# Editing a minibinder against a Eubacteriales acyl-CoA thioesterase

The target is an acyl-CoA thioesterase from Eubacteriales, or possibly one domain of it. The binder is a helical miniprotein of 77 residues.

Target sequence: MRKYETEIRVIYADTDAMGIVYHTNYIKWFEAGRNEYLRQIGYPYSRLEEEGVWLPVAAVNCEYKAPARYDDILLIQTGVAEMKAATVIIKYEIYNKETGELLVTGNSKHAITDPQLKPIRLKKVNPDLFERIMSDI

Starting binder: GDAERIDEAENYLAFADDLLPEDFTANDLRMARTATRKAANIYRDMGNKAYVKGLKELRRSIKRMGKKLRKLKKKLQ

Predicted starting complex, target first:
């Protein structure tokens, strides 16, 4: 599984009063990682939407292994773990850049749909994207 | 047209099949059952022209769901 990396620096807006990252921000950063994955393979999410392909989230799982703090630099590694006919599973790992410590793991399950949220088969509607993703698994 | 309706039904069945791996969640089963019902409704609404093909695919899907449901019930006992 090929992984793509995004970097962010934690700011106070991401943290509680003690400077510890509030856990819901990791979900936001998973989305950033997914969008960057798509961008780096040549299919930014805006291009998918223009082509009538949406990826609504059906489920998100997140395991918090260690805290992140204000001013930490986080490395978000994102890859497609599984590509099926009308669903995709994306895997995430978040590390502290300076220490190399694994802070968070997770995954998201997405339906592959049209703009009316009706399922579509990606291989049929965009075979080039399907094959591009399959080459990274 | 008929081809477009068949394609829509096949999309719903593919989605349902994706959700029913051996270790599916209760929510996955719920979504798969809903998608299968939507496909069945499409075939039913199309009448006799596509009925034979739609019944064949629906029977196949129902068989797979029933098999996976029995496996789930065994895991819960």
């Amino acid at each position: 599984m090929r992984k793509y990396e995004t970097e962010i620096r934690v700011i106070y807006a991401d943290t509680d009063a003690m400077g510890i990252v509030y856990h819901t921000n990791y979900i936001k950063w998973f989305e950033a990682g997914r969008n960057e994955y798509l961008r780096q393979i040549g299919y930014p999410y805006s291009r998918l939407e223009e082509e009538g392909v949406w990826l609504p989230v059906a489920a998100v799982n997140c395991e918090y292994k260690a805290p992140a703090r204000y001013d930490d630099i986080l490395l978000i590694q994102t890859g497609v773990a599984e590509m099926k006919a009308a669903t995709v599973i994306i895997k995430y790992e978040i590390y502290n850049k300076e220490t190399g410590e694994l802070l968070v793991t997770g995954n998201s399950k997405h339906a592959i749909t049209d703009p009316q949220l009706k399922p579509i088969r990606l291989k049929k509607v965009n075979p080039d994207l399907f094959e591009r993703i399959m080459s990274d698994i | 047209g008929d081809a477009e309706r068949i394609d829509e039904a096949e999309n719903y069945l593919a989605f349902a099949d994706d959700l029913l791996p051996e270790d599916f969640t209760a929510n996955d089963l719920r979504m798969a059952r809903t998608a299968t019902r939507k496909a069945a409704n499409i075939y039913r609404d199309m009448g006799n022209k596509a009925y034979v093909k739609g019944l064949k695919e629906l029977r196949r899907s129902i068989k797979r769901m029933g098999k996976k449901l029995r496996k789930l019930k065994k895991k819960l006992q």

The site centres on two target loops, one carrying K84, A85 and A86, the other K118, P119, I120 and R121. Strand residues A58, T87, K109 and A111 and the helix residue K124 complete it. It offers positive charges, small nonpolar surfaces and backbone groups available for hydrogen bonding.

The starting binder meets this site mostly through helix 1, between D7 and D18, while its helix 2 adds a salt bridge from D28 to target K109. Each step makes one edit to the parent, the best design so far. All structures and outcomes here come from computational prediction, and no binding has been measured.

## Step 1: N11->R

With N11->R in helix 1, the design ranks far lower than the parent. Binder N11 lies against target P119 and I120, hydrogen bonds to the backbone of P119 and R121, and also bonds to the R121 side chain. The variant has no reliably predicted binding mode, so its contacts cannot be read. A long, positive arginine probably fits poorly where a short amide sat, particularly beside target R121. The edit is dropped.

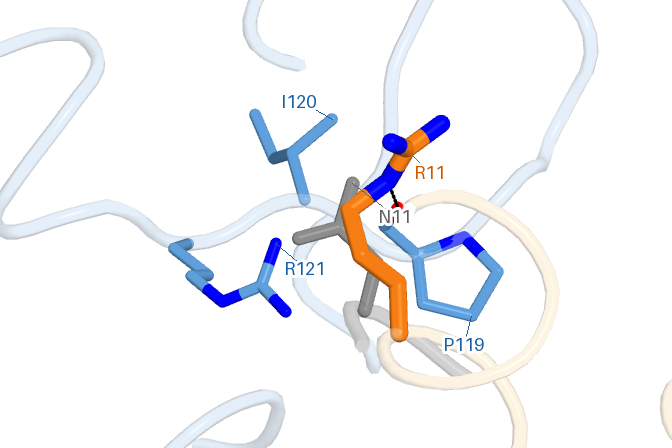
Binder edit N11->R, with the old side chain in gray, the new one in orange and target P119, I120 and R121 in blue. The close-ups each come from a single predicted structure, whose polar contacts are dashed; the text counts only contacts that most of the models share.

## Step 2: D7->P

D7->P leaves predicted binding essentially unchanged. In the parent, this helix 1 aspartate forms salt bridges with target R121 and K124, whereas proline only grazes R121. The bridges therefore seem dispensable, at least when the replacement is compact. With nothing gained, D7 stays.

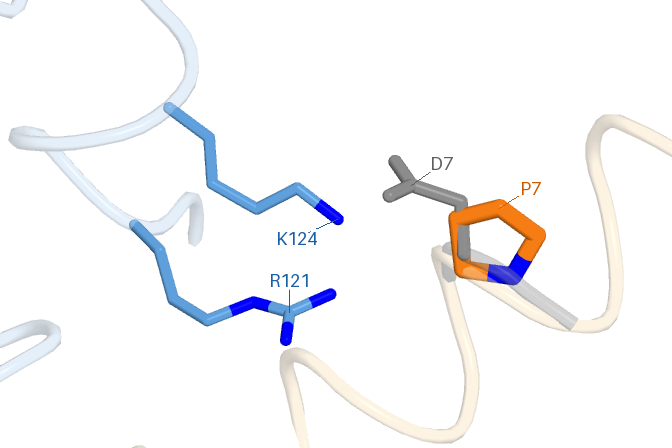
Binder edit D7->P beside target R121 and K124.

## Step 3: N11->Q

N11->Q is predicted to impair binding severely. Glutamine keeps the amide with which N11 bonds to target P119 and R121, yet the variant cannot be placed on the target with confidence. Its extra methylene may carry the amide past those partners, which suggests that reach matters as much as the functional group. The parent keeps N11.

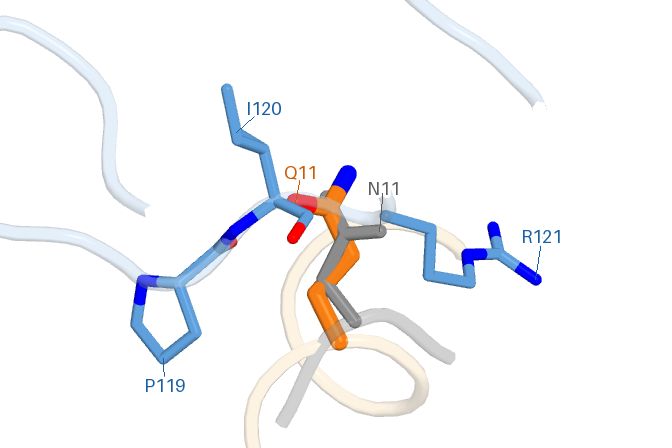
Binder edit N11->Q with target P119, I120 and R121.

## Step 4: F15->M

After F15->M, the design ranks about level with the parent. The phenyl ring on helix 1 rests on target A86, T87, A111 and P119, and methionine retains only the A86 and P119 contacts. A flexible hydrophobic chain appears to cover enough of this largely nonpolar patch, but it brings no advantage and is not adopted.

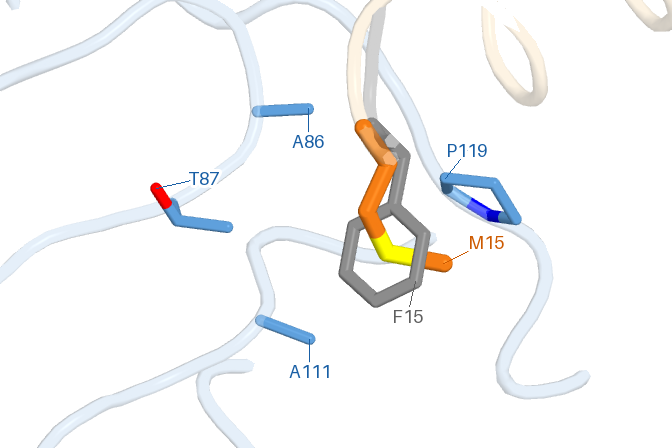
Binder edit F15->M with target A86, T87, A111 and P119.

## Step 5: F15->Y

The modelled interaction gets weaker with F15->Y. Tyrosine touches the same target residues as phenylalanine. Elsewhere, the backbone of binder D7 gains a hydrogen bond to target R121, and binder D28 loses its salt bridge to target K109. That loss may contribute, as may the cost of placing a hydroxyl on a patch that accepts the nonpolar phenylalanine and methionine. F15 remains.

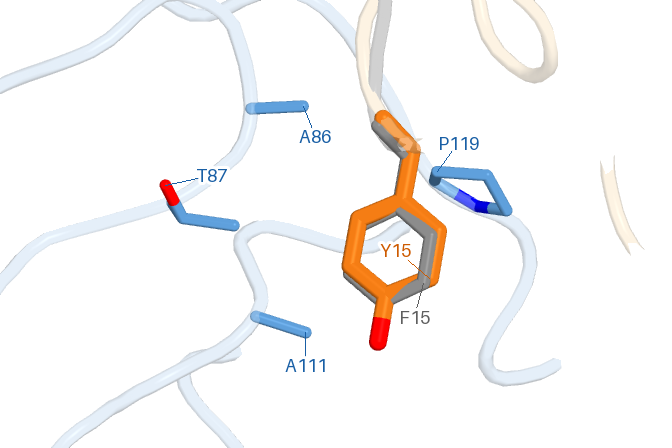
Binder edit F15->Y next to target A86, T87, A111 and P119.

## Step 6: A14->W

A14->W makes no appreciable difference to predicted binding. Alanine on helix 1 sits against target R121, and tryptophan keeps that contact while also reaching target A85. There seems to be room for a large ring here, but the added contact earns nothing, so the parent is retained.

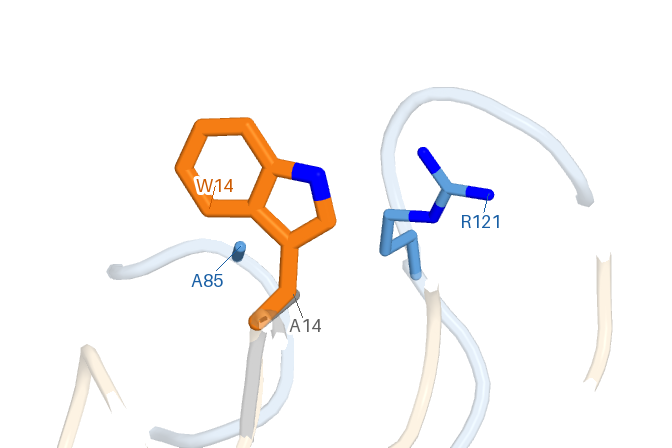
Binder edit A14->W with target A85 and R121.

## Step 7: N11->V

Predicted binding is reduced by N11->V. Valine still nestles against target P119, I120 and R121, but its side chain cannot make the hydrogen bonds of asparagine. Target R121 also loses its salt bridge with binder E10 and its contact with binder A14. The penalty is smaller than for arginine or glutamine, plausibly because a compact residue at least fits the space. The edit is discarded.

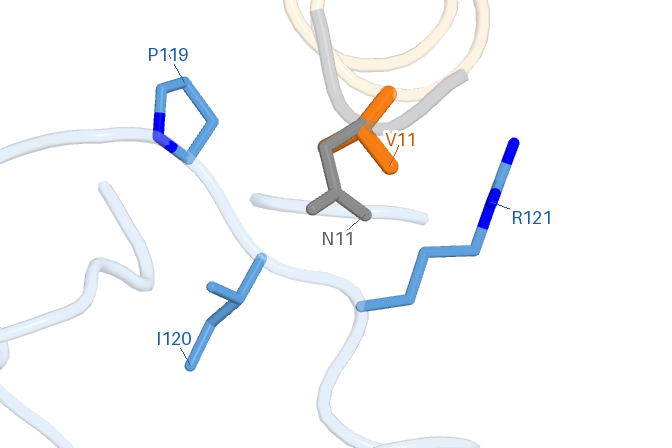
Binder edit N11->V beside target P119, I120 and R121.

## Step 8: D7->Y

The D7->Y variant ranks far lower and is set aside. Tyrosine removes the charge that pairs with target R121 and K124, and no dependable arrangement of the complex emerges. Lost charge alone is an unlikely explanation, since proline also removes it with little effect. The bulk of the ring is the more likely problem.

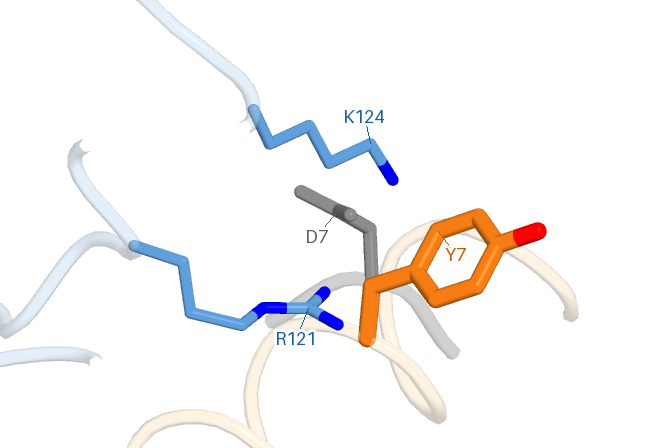
Binder edit D7->Y, with the variant laid onto the parent's pose beside target R121 and K124.

## Step 9: F24->Y

Predicted binding holds steady with F24->Y. This position lies in the binder loop after helix 1, and neither ring makes lasting contact with the target. The added hydroxyl presumably has nothing at the interface to help or disturb. F24 is kept.

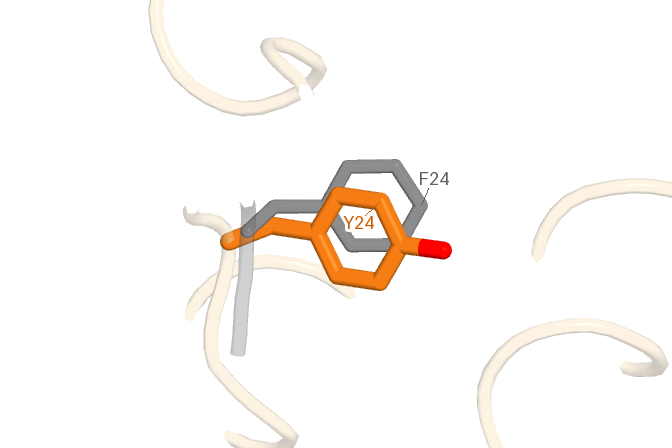
Binder edit F24->Y, with no target residue close enough to draw.

## Step 10: D18->Y

D18->Y makes the modelled interaction much weaker. Near the end of helix 1, binder D18 hydrogen bonds to the backbone of target A85, A86 and T87 and to the T87 side chain. It also lies against target K84, A85 and T87, and its own backbone bonds to K84. The variant's placement is too uncertain to describe. A small carboxylate suits a loop that presents several hydrogen bond donors, and a large ring probably cannot take its place. The edit is rejected.

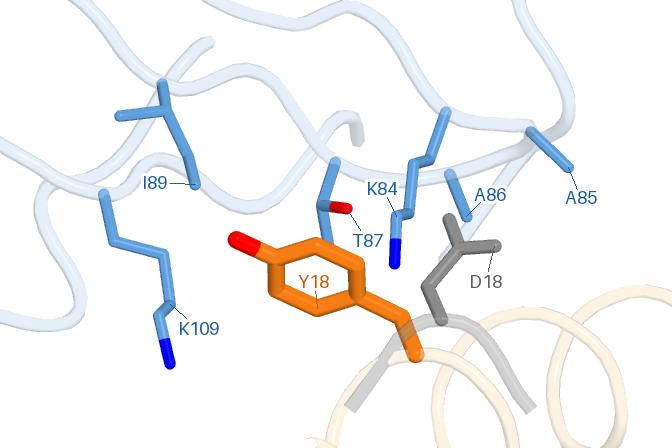
Binder edit D18->Y with target K84, A85, A86, T87, I89 and K109.

## Step 11: D18->N

With D18->N, the design ranks lower. Asparagine preserves the bonds to the backbone of target A85, A86 and T87, along with the contacts to K84. It loses the bond to the T87 side chain and the packing against A85. Similar size likely explains why it fares better than tyrosine, while a neutral amide appears to be a poorer partner for this loop than a charged acceptor. D18 stays.

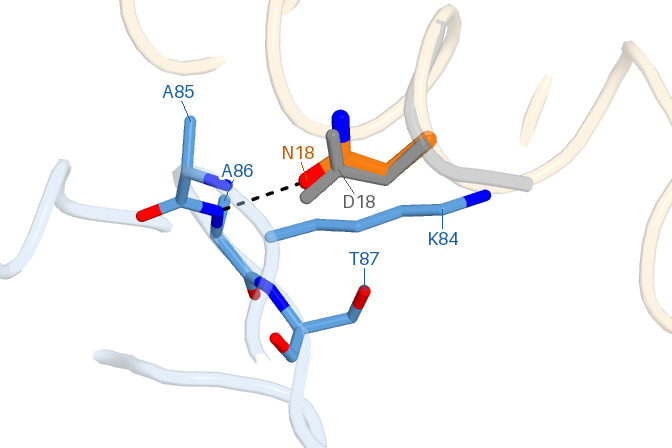
Binder edit D18->N with target K84, A85, A86 and T87.

## Step 12: P21->G

P21->G is predicted to improve binding, and the variant becomes the parent. Position 21 sits in the binder loop just past helix 1, where proline and glycine alike only brush target K84. The contacts do not explain the gain. One possibility is that a more flexible loop lets nearby binder D18 settle more easily against the target.

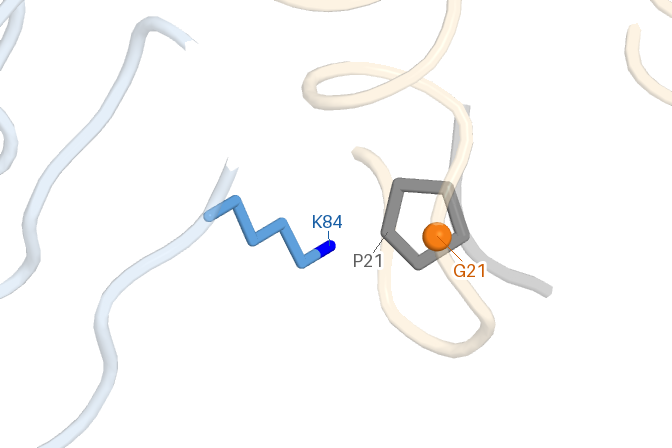
Binder edit P21->G near target K84.

## Step 13: Y51->R

Adding Y51->R to the G21 parent makes the modelled interaction stronger. Neither residue at this helix 3 position has a persistent target contact, and the accompanying change is the loss of the salt bridge between binder E10 and target R121. Again, the contacts do not account for the result, which may reflect an effect on the binder's own fold or surface. The new parent carries both G21 and R51.

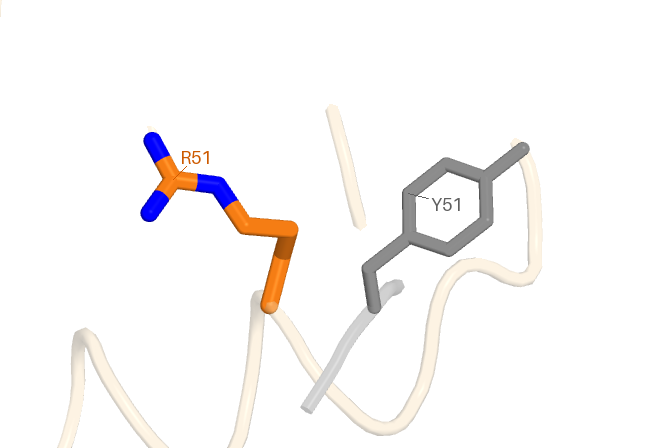
Binder edit Y51->R, with the old binder laid onto the new pose and no target residue near enough to draw.

## Step 14: G1->S

G1->S ranks about the same as the parent. At the binder's N terminus, neither glycine nor serine engages the target steadily, so the new hydroxyl has no evident partner there. The edit is not carried forward.

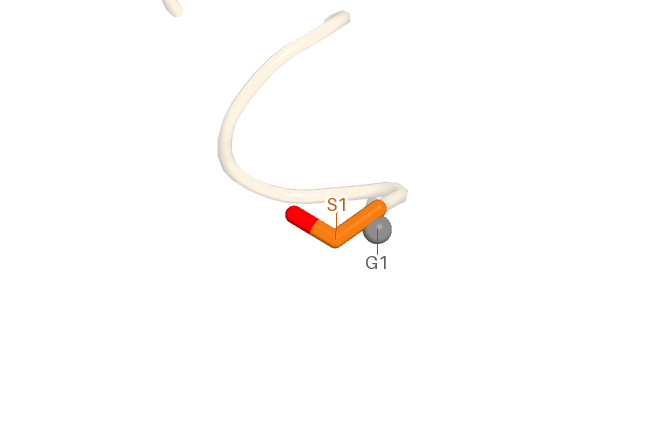
Binder edit G1->S, with no target residue within drawing range.

## Step 15: L19->F

L19->F is predicted to impair binding. Leucine at the end of helix 1 only skims target T87 and K109, while phenylalanine makes fuller contact with both. The rigid ring may crowd these polar residues, which are also the partners of binder D18 and D28, although neither pairing is lost. L19 is retained.

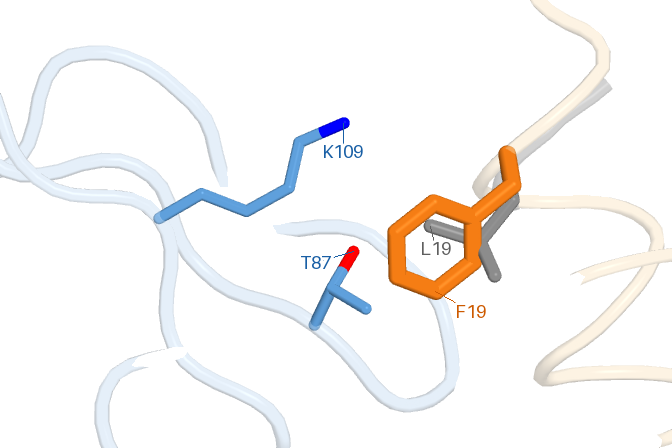
Binder edit L19->F beside target T87 and K109.

## Step 16: K73->E

Predicted binding is effectively unchanged by K73->E. This reverses a charge late in helix 3, where neither side chain holds a target contact. Although the site is positive, extra negative charge at this position seems to offer no benefit. The parent stands.

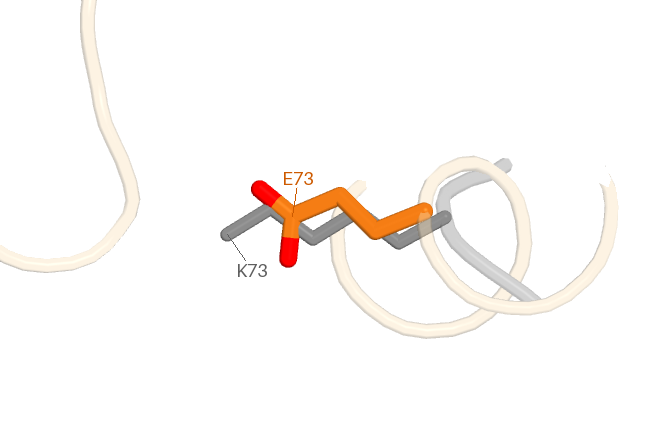
Binder edit K73->E, with no target residue close enough to show.

## Step 17: N11->W

N11->W sharply reduces predicted binding. In the current parent, N11 hydrogen bonds to the target's P119 backbone and R121 side chain. Tryptophan instead bonds to the backbone of target A85 and leans on A85, I120 and R121, and the binder shifts on the site. The salt bridges from binder D7 to target K124 and from binder E8 to target K118 disappear, as does the contact of binder Y12 with target P119. The indole apparently fits only by displacing the helix, and the edit is dropped.

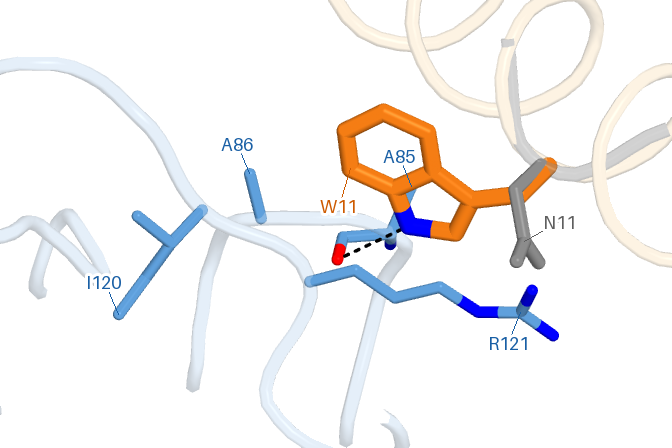
Binder edit N11->W, with the old binder laid onto the new pose beside target A85, A86, I120 and R121.

## Step 18: K74->A

With K74->A, the ranking hardly moves. Neither lysine nor alanine at this helix 3 position stays in touch with the target, and both suit a helix, which may explain the indifference. K74 is kept.

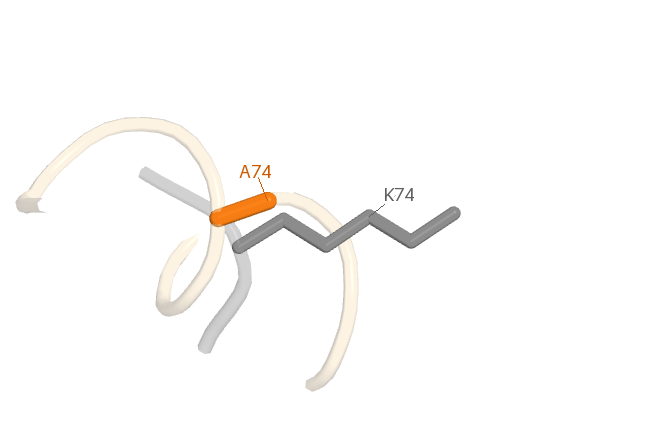
Binder edit K74->A, with no target residue near enough to appear.

## The design with P21->G and Y51->R

The best design is the one from step 13, which combines P21->G with Y51->R. It ranks far higher than the starting binder, and its interface is predicted with confidence.

Final binder: GDAERIDEAENYLAFADDLLGEDFTANDLRMARTATRKAANIYRDMGNKARVKGLKELRRSIKRMGKKLRKLKKKLQ

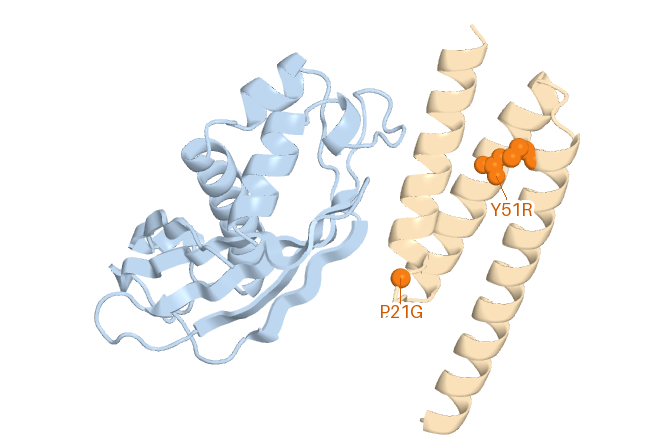
The whole final complex, with the target in pale blue, the binder in pale orange and the edits P21->G and Y51->R marked by orange spheres.

## What this target wants from a binder

The predictions favor a helix that holds both target loops through short polar side chains. Binder position 11 calls for asparagine, which bonds to target P119 and R121. Valine ranks lower there, and glutamine, arginine and tryptophan far lower. Position 18 calls for aspartate, which engages the target backbone from A85 to T87 and the T87 hydroxyl. Even asparagine falls short, and tyrosine does much worse.

Between these anchors, the predictions favor a nonpolar side chain at binder position 15, with phenylalanine or methionine lying against target A86 and P119. Binder Y12 and A14 add packing, and position 14 tolerates tryptophan. Binder D7, E8 and D28 pair with the target's positive residues, though not every salt bridge appears necessary: proline can replace D7, and the final design lacks the E10 bridge.

The predictions also argue against tyrosine at binder positions 7 and 15 and phenylalanine at 19, so adding aromatic surface is no sure route to improvement. They favor keeping the anchors intact, with glycine at 21 and arginine at 51, two residues outside the main interface whose benefit the contacts leave unexplained.